# Shaping a nanobody interface with Veillonella TdcF

The target is TdcF, a reactive intermediate deaminase from Veillonella. The site considered here combines a loop near its N-terminus, a largely helical stretch in mid-chain and a second loop further along.

Target sequence: MNLKKSVIPHYSSFLRVKGGETIYISGQLPIDTETKKPVSKETKDQVRLALKKMEDIIKTQGGDRYHIVKTVAYTDDISNWEDINEVYNEFFGEHKPTRTIVAVKEIHFGVKVEIEGIAVI

Starting nanobody (VHH) sequence: QVQLVESGGGLVQPGGSLRLSCAASGSISGLLAVGWYRQAPGEQRESVASMTRSGKIEYADSVKGRFTISRDNAKNTVALQMNSLKPEDTAVYYCHAVLMEDNEITPYWGQGTQVTVSS

All structures and binding effects described here come from computation rather than measurement. Residues are numbered sequentially along each chain, not by an antibody scheme. Every substitution is in the binder, and each variant is built from and compared with the running best, the most favorable design so far.

## CDR1 and the CDR3 contact strip

The first variant is L31G, in CDR1, where the leucine only grazes the target's E94. It is predicted to engage the target more strongly than the starting design and becomes the running best. Glycine makes no steady contact, but binder I105 gains a backbone hydrogen bond to target K18, while binder E58 loses its salt bridge to target R65. Any benefit is probably indirect, through how the loops settle.

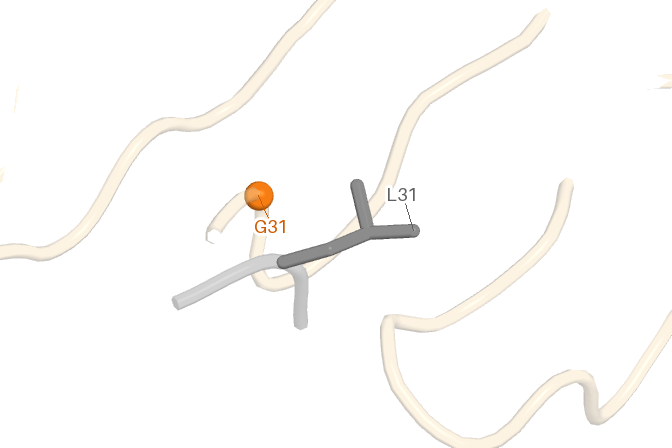
L31G in close-up, with the old side chain gray and the new one orange; target residues, blue in these views, are too distant to appear here. Dashes in these pictures mark polar contacts in a single prediction; the text goes by what most predictions agree on, which may be fewer bonds.

Next, N103R and T106I enter CDR3 together. N103 packs against the target's F14 and hydrogen-bonds to the backbones of F14 and R16, while T106 rests on target K18. Modelled in complex, this variant is a far weaker binder, with no reliable placement on the target. Arginine may be unable to reproduce asparagine's compact polar fit, but either substitution could be responsible.

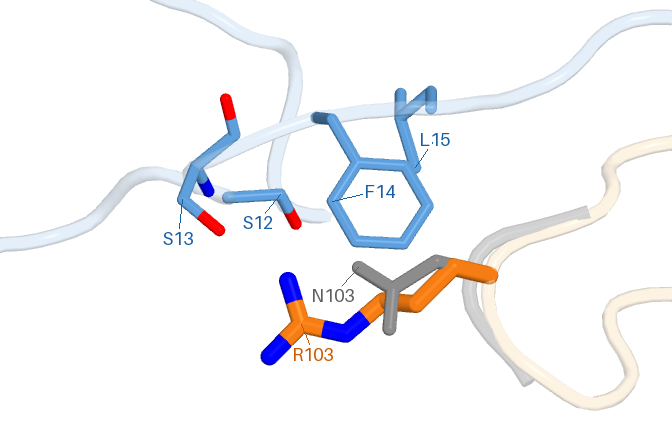
N103R beside target residues S12, S13, F14 and L15.

I105P replaces a CDR3 residue that pairs its backbone with the target's R16 and K18 and packs against V17 and V69. In the presence of I105P, predicted binding is greatly diminished, and no dependable complex emerges. Proline lacks a backbone NH and restricts the chain's shape, so it probably disrupts this strand-like pairing.

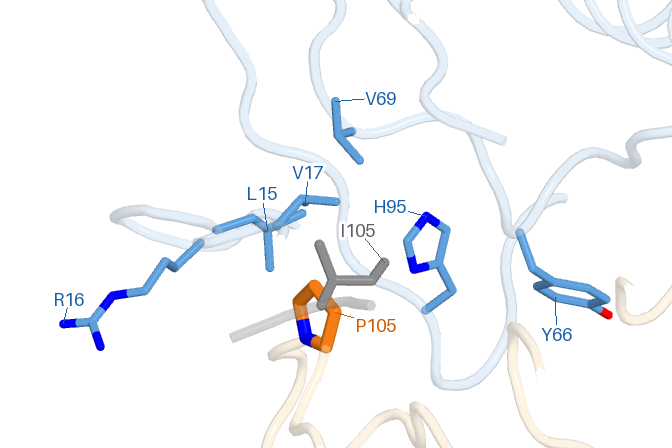
I105P with target residues L15, R16, V17, Y66, V69 and H95.

H96L changes the base of CDR3, where the histidine packs against and hydrogen-bonds to the target's H67. With H96L, the modelled complex seems much more loosely bound, and its arrangement is uncertain. Leucine cannot supply that hydrogen bond, which may matter while the binder has no other polar partner for H67.

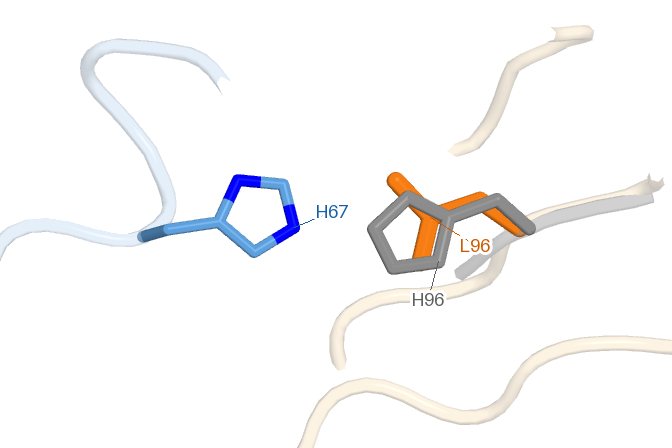
H96L near target H67, with the variant superimposed on the earlier design's pose.

## Around the target's Y66, H67 and H95

L32I alters a CDR1 leucine that lies against the target's H95. Adding it should leave predicted binding about the same, so the running best keeps leucine. Isoleucine touches target Y66 as well as H95, and binder R45 gains a hydrogen bond to the backbone of target G62. Extra contacts alone evidently need not improve a design.

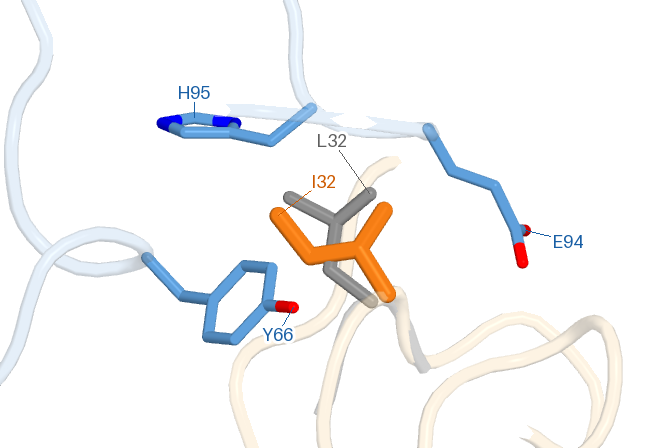
L32I among target residues Y66, E94 and H95.

P107H replaces a CDR3 proline that packs against the target's G19, V120 and I121. With histidine in place, the binder is expected to bind far better, and this variant becomes the running best. H107 packs on target Y66 and H67, hydrogen-bonding to the Y66 backbone and to H67. Binder Q44 also reaches target Q61 and G62, though binder S54 loses its bonds to target E94. A ring that can both pack and hydrogen-bond seems well suited to this aromatic, polar patch.

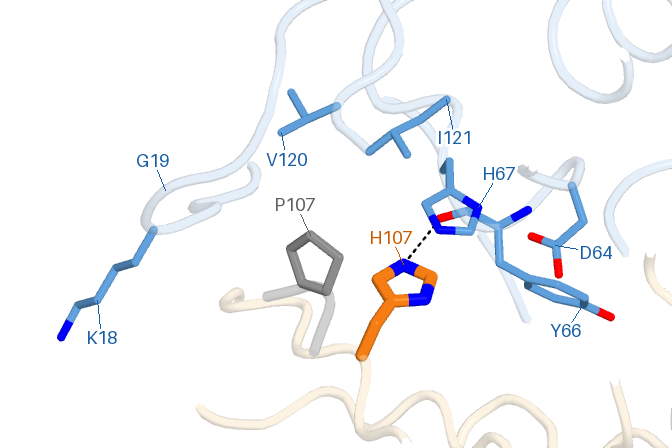
P107H with target residues K18, G19, D64, Y66, H67, V120 and I121.

M100Q changes a CDR3 methionine that rests on the target's L15. This variant is predicted to engage the target less strongly than the running best. Glutamine scarcely reaches L15, and hydrogen bonds from binder K56 to target E90 and binder D102 to target R16 disappear. It seems to give up nonpolar packing without finding a polar partner in return.

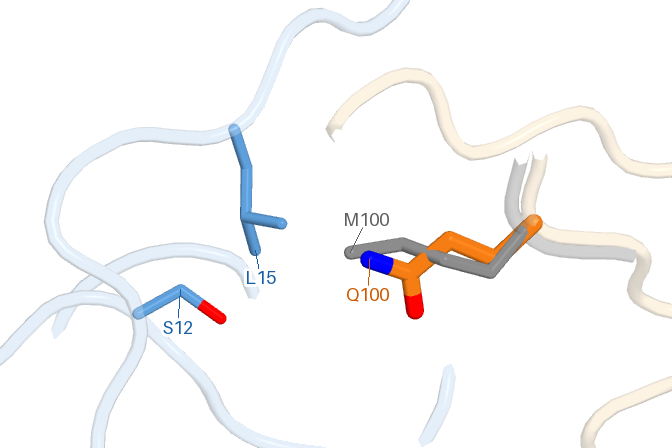
M100Q beside target residues S12 and L15.

L32K puts a charge where the leucine now packs against the target's E94 and H95. The modelled variant is a much weaker binder and finds no convincing position on the target. Although a nearby glutamate might seem to invite lysine, the position probably needs compact nonpolar packing more than a long, charged chain.

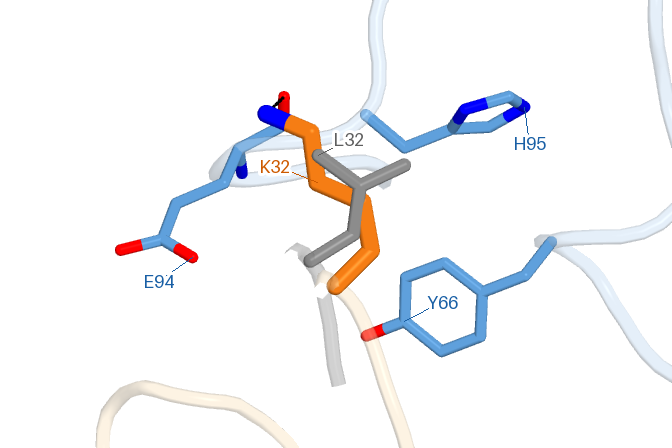
L32K near target residues Y66, E94 and H95.

A33M in CDR1 and V98F in CDR3 enlarge two residues that both touch the target's Y66. In their presence, computed binding is sharply diminished. M33 extends to target D64 and F98 to H67 and H95, but the binder shifts. Its framework residues lose a hydrogen bond (Y37 to target D64) and packing (Q44 on target Q61 and G62). The combined bulk may push it out of place, though neither substitution can be singled out.

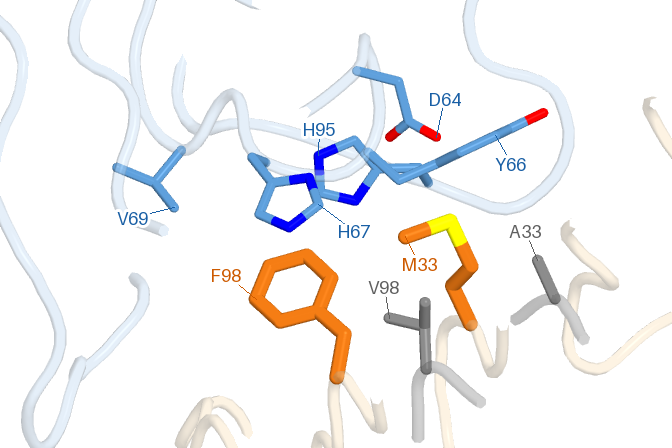
V98F and A33M with target residues D64, Y66, H67, V69 and H95.

T52I changes a CDR2 threonine that only brushes the target's Y66. With T52I, the predicted complex seems far more loosely bound. Isoleucine does pack against Y66, while binder K56 loses its hydrogen bond to the backbone of target E90. Crowding is possible, but these small changes do not explain so large a decline.

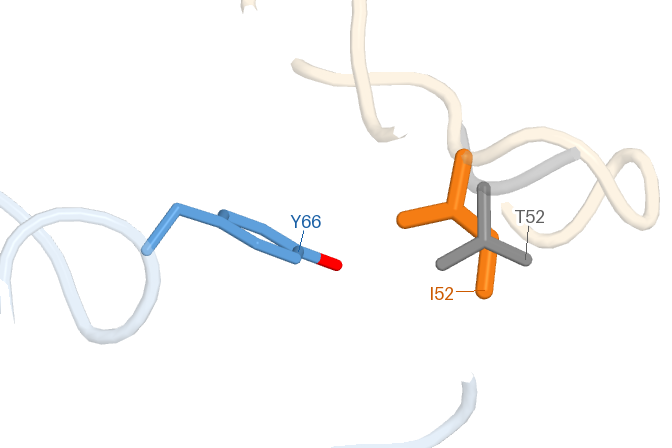
T52I next to target Y66.

A33S adds a hydroxyl to the alanine lying against the target's Y66. Predicted binding is essentially no different, and alanine stays. Serine keeps the same packing without gaining a hydrogen bond to the target, suggesting that a small side chain is sufficient here.

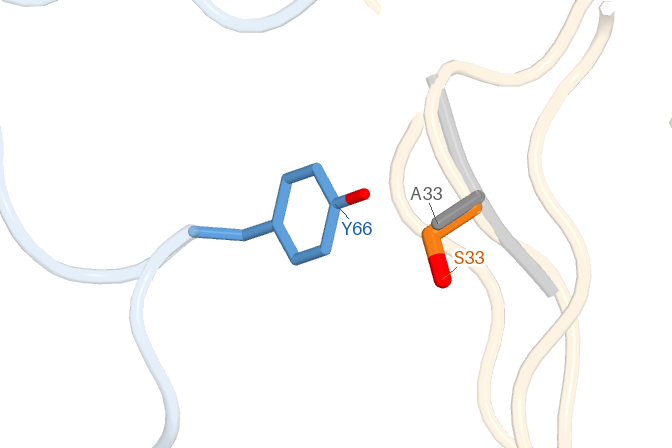
A33S next to target Y66.

L32F brings an aromatic ring to the leucine's place against the target's E94 and H95. With it, the binder is expected to bind far worse. Phenylalanine keeps both contacts and adds target Y66, but binder V98 loses Y66, M100 loses target L15, and E58 loses its restored salt bridge to target R65. The ring probably gains its contact by displacing its neighbors.

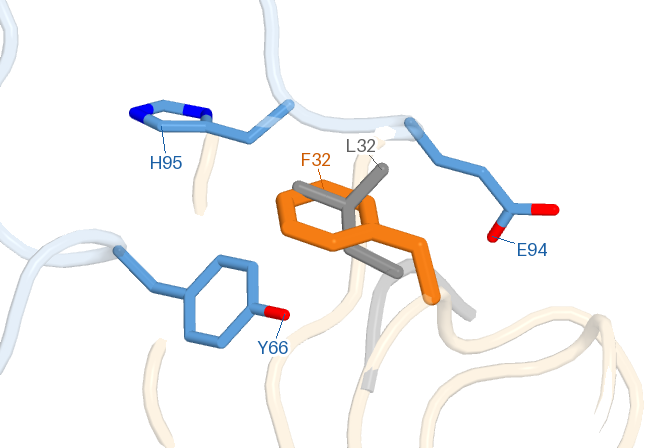
L32F among target residues Y66, E94 and H95.

G31L and L32V together restore the original leucine at 31, where glycine has no steady contact, and shorten the side chain facing the target's E94 and H95. This variant is predicted to engage the target more strongly, and both substitutions pass into the running best. L31 again only skims E94, while V32 packs against Y66, E94 and H95. Binder I105 trades target L15 for H95, and binder R53 loses its salt bridge to E94. Compact valine may fit this patch well, but its effect cannot be separated from that of the restored leucine.

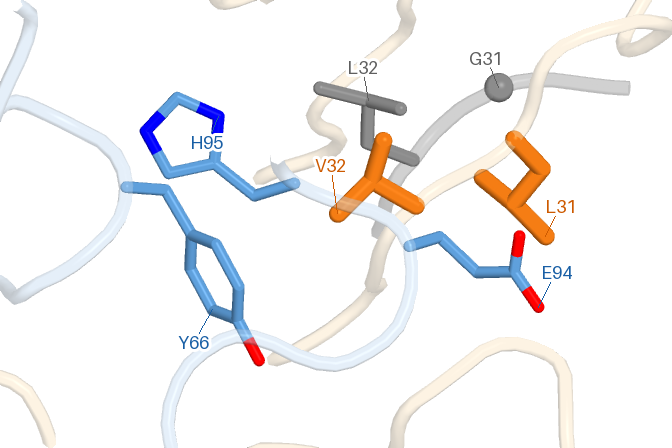
L32V and G31L with target residues Y66, E94 and H95.

## CDR2 and the span of CDR3

S54D introduces a negative charge at a CDR2 serine that by now has no steady target contact. The modelled variant is seemingly no different as a binder and is not kept. Aspartate finds no partner either, which probably explains the indifference.

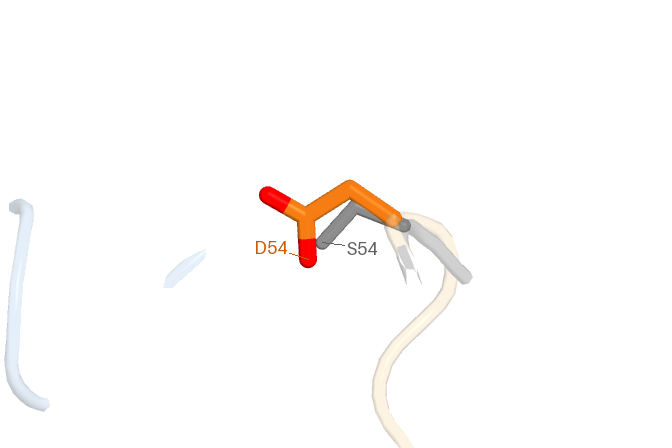
S54D, with no target residue near enough to be drawn.

H96V and M100E change two CDR3 positions. H96 now only grazes the target's D64, and M100 packs against target L15. In the presence of both, predicted binding is enhanced, and the pair joins the running best. V96 has no steady contact. E100 keeps L15, packs against and hydrogen-bonds to target H95, and bonds to the backbone of target K96. Binder H107 exchanges its bond to the Y66 backbone for one to target D64.

Glutamate appears to find the polar partners that glutamine missed, though it is not tested alone. H96 may have become dispensable once H107 took over the target's H67, which would reconcile this result with H96L.

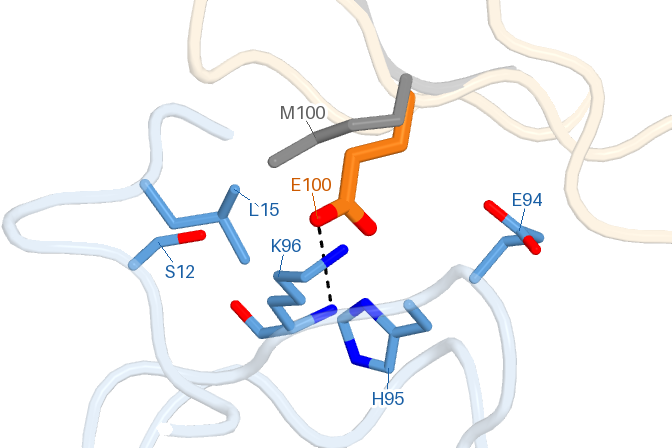
M100E with target residues S12, L15, E94, H95 and K96.

N103I replaces the asparagine that packs on the target's F14 and bonds to the F14 and R16 backbones. With N103I, the computed complex seems much more loosely bound. Isoleucine packs on both residues and keeps the backbone pairing with R16, but cannot hydrogen-bond to F14 through its side chain. Binder E100 also loses its hold on target L15 and K96. Nonpolar packing seems a poor replacement for asparagine's polar anchor.

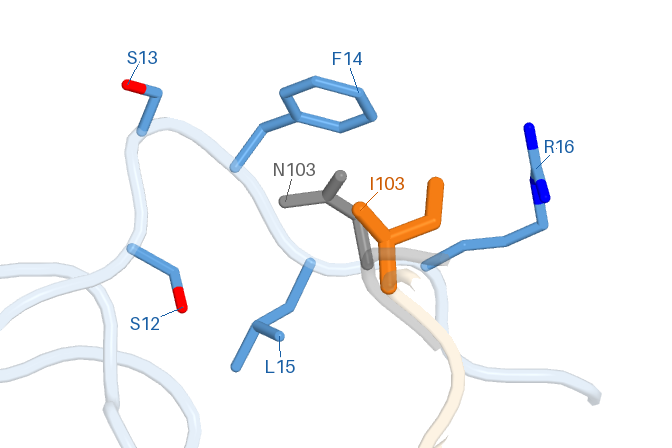
N103I beside target residues S12, S13, F14, L15 and R16.

A33V and N103G enlarge the alanine on the target's Y66 and remove the asparagine side chain at target F14. Adding them should weaken predicted binding. V33 still packs on Y66, whereas G103 keeps only the backbone bond to target R16. Losing the F14 contacts fits the other results at 103, although valine may share the blame.

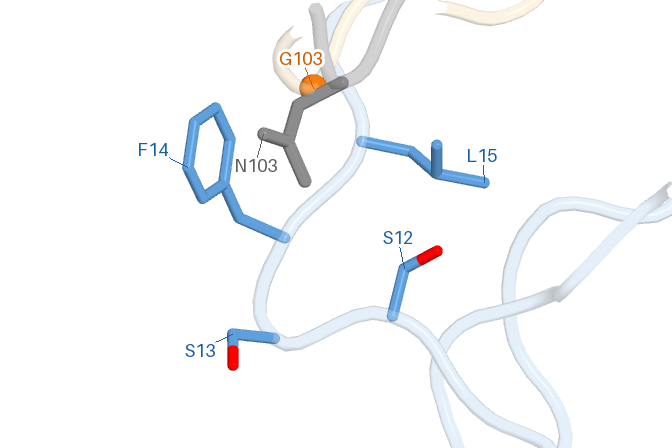
N103G beside target residues S12, S13, F14 and L15.

K56G removes a CDR2 lysine that sits near the target's similarly charged R65. With glycine in place, the binder is expected to bind about the same, so lysine remains. G56 makes no steady contact, suggesting that any repulsion is minor or is offset by something lysine provides.

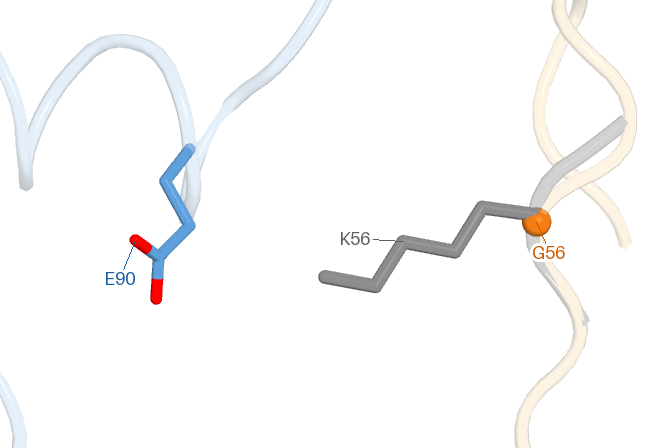
K56G near target E90.

E104D shortens a CDR3 glutamate that packs against the target's R16 and K18 and forms a salt bridge with K18. This variant is predicted to engage the target about as strongly as the running best and is not adopted. Aspartate packs on R16 and forms its salt bridge there instead, so either basic neighbor seems able to serve.

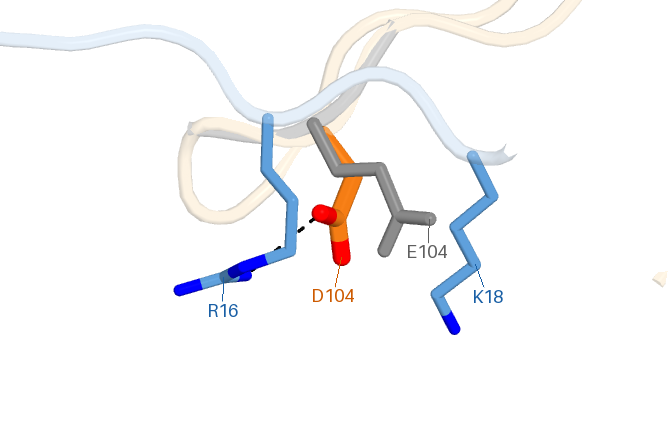
E104D with target residues R16 and K18.

## The whole interface

The best design overall carries L32V, H96V, M100E and P107H, with position 31 back at leucine. It has a confidently modelled interface and is predicted to bind far better than the starting nanobody.

Final sequence: QVQLVESGGGLVQPGGSLRLSCAASGSISGLVAVGWYRQAPGEQRESVASMTRSGKIEYADSVKGRFTISRDNAKNTVALQMNSLKPEDTAVYYCVAVLEEDNEITHYWGQGTQVTVSS

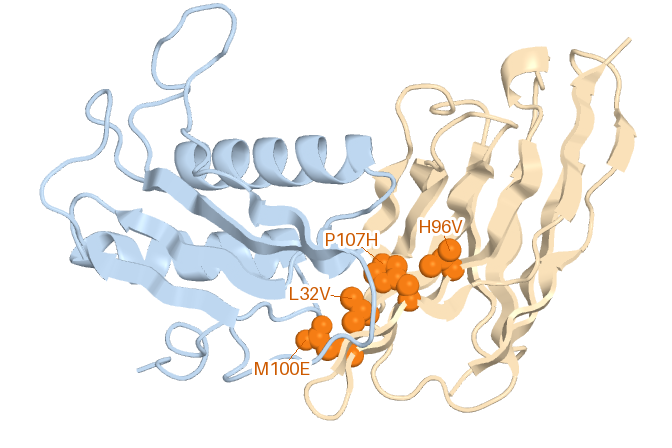
The final complex, with the target pale blue, the binder pale orange and side chains that differ from the start as orange spheres.

The predictions favor a binder whose CDR3 runs along the target's F14 to K18 loop. This calls for asparagine at 103 to reach the F14 backbone, and a residue at 105, here isoleucine, that can pair with the R16 backbone and pack nearby. Either acidic residue serves at 104. Histidine at 107, facing target D64, Y66 and H67, brings the largest predicted gain of any single substitution. Glutamate at 100, linking target L15, H95 and K96, is favored in combination with valine at 96.

Around the target's Y66 and H95, the models prefer modest side chains: an aliphatic residue at 32, alanine or serine at 33, threonine at 52 and valine at 98. Framework residues Y37, Q44 and R45 complete the interface along target Q61 to D64, while positions 54 and 56 tolerate the changes tried. The predictions argue against proline at 105, lysine or phenylalanine at 32, glutamine at 100, replacing N103, leaving target H67 without a polar partner, and crowding Y66 with extra bulk.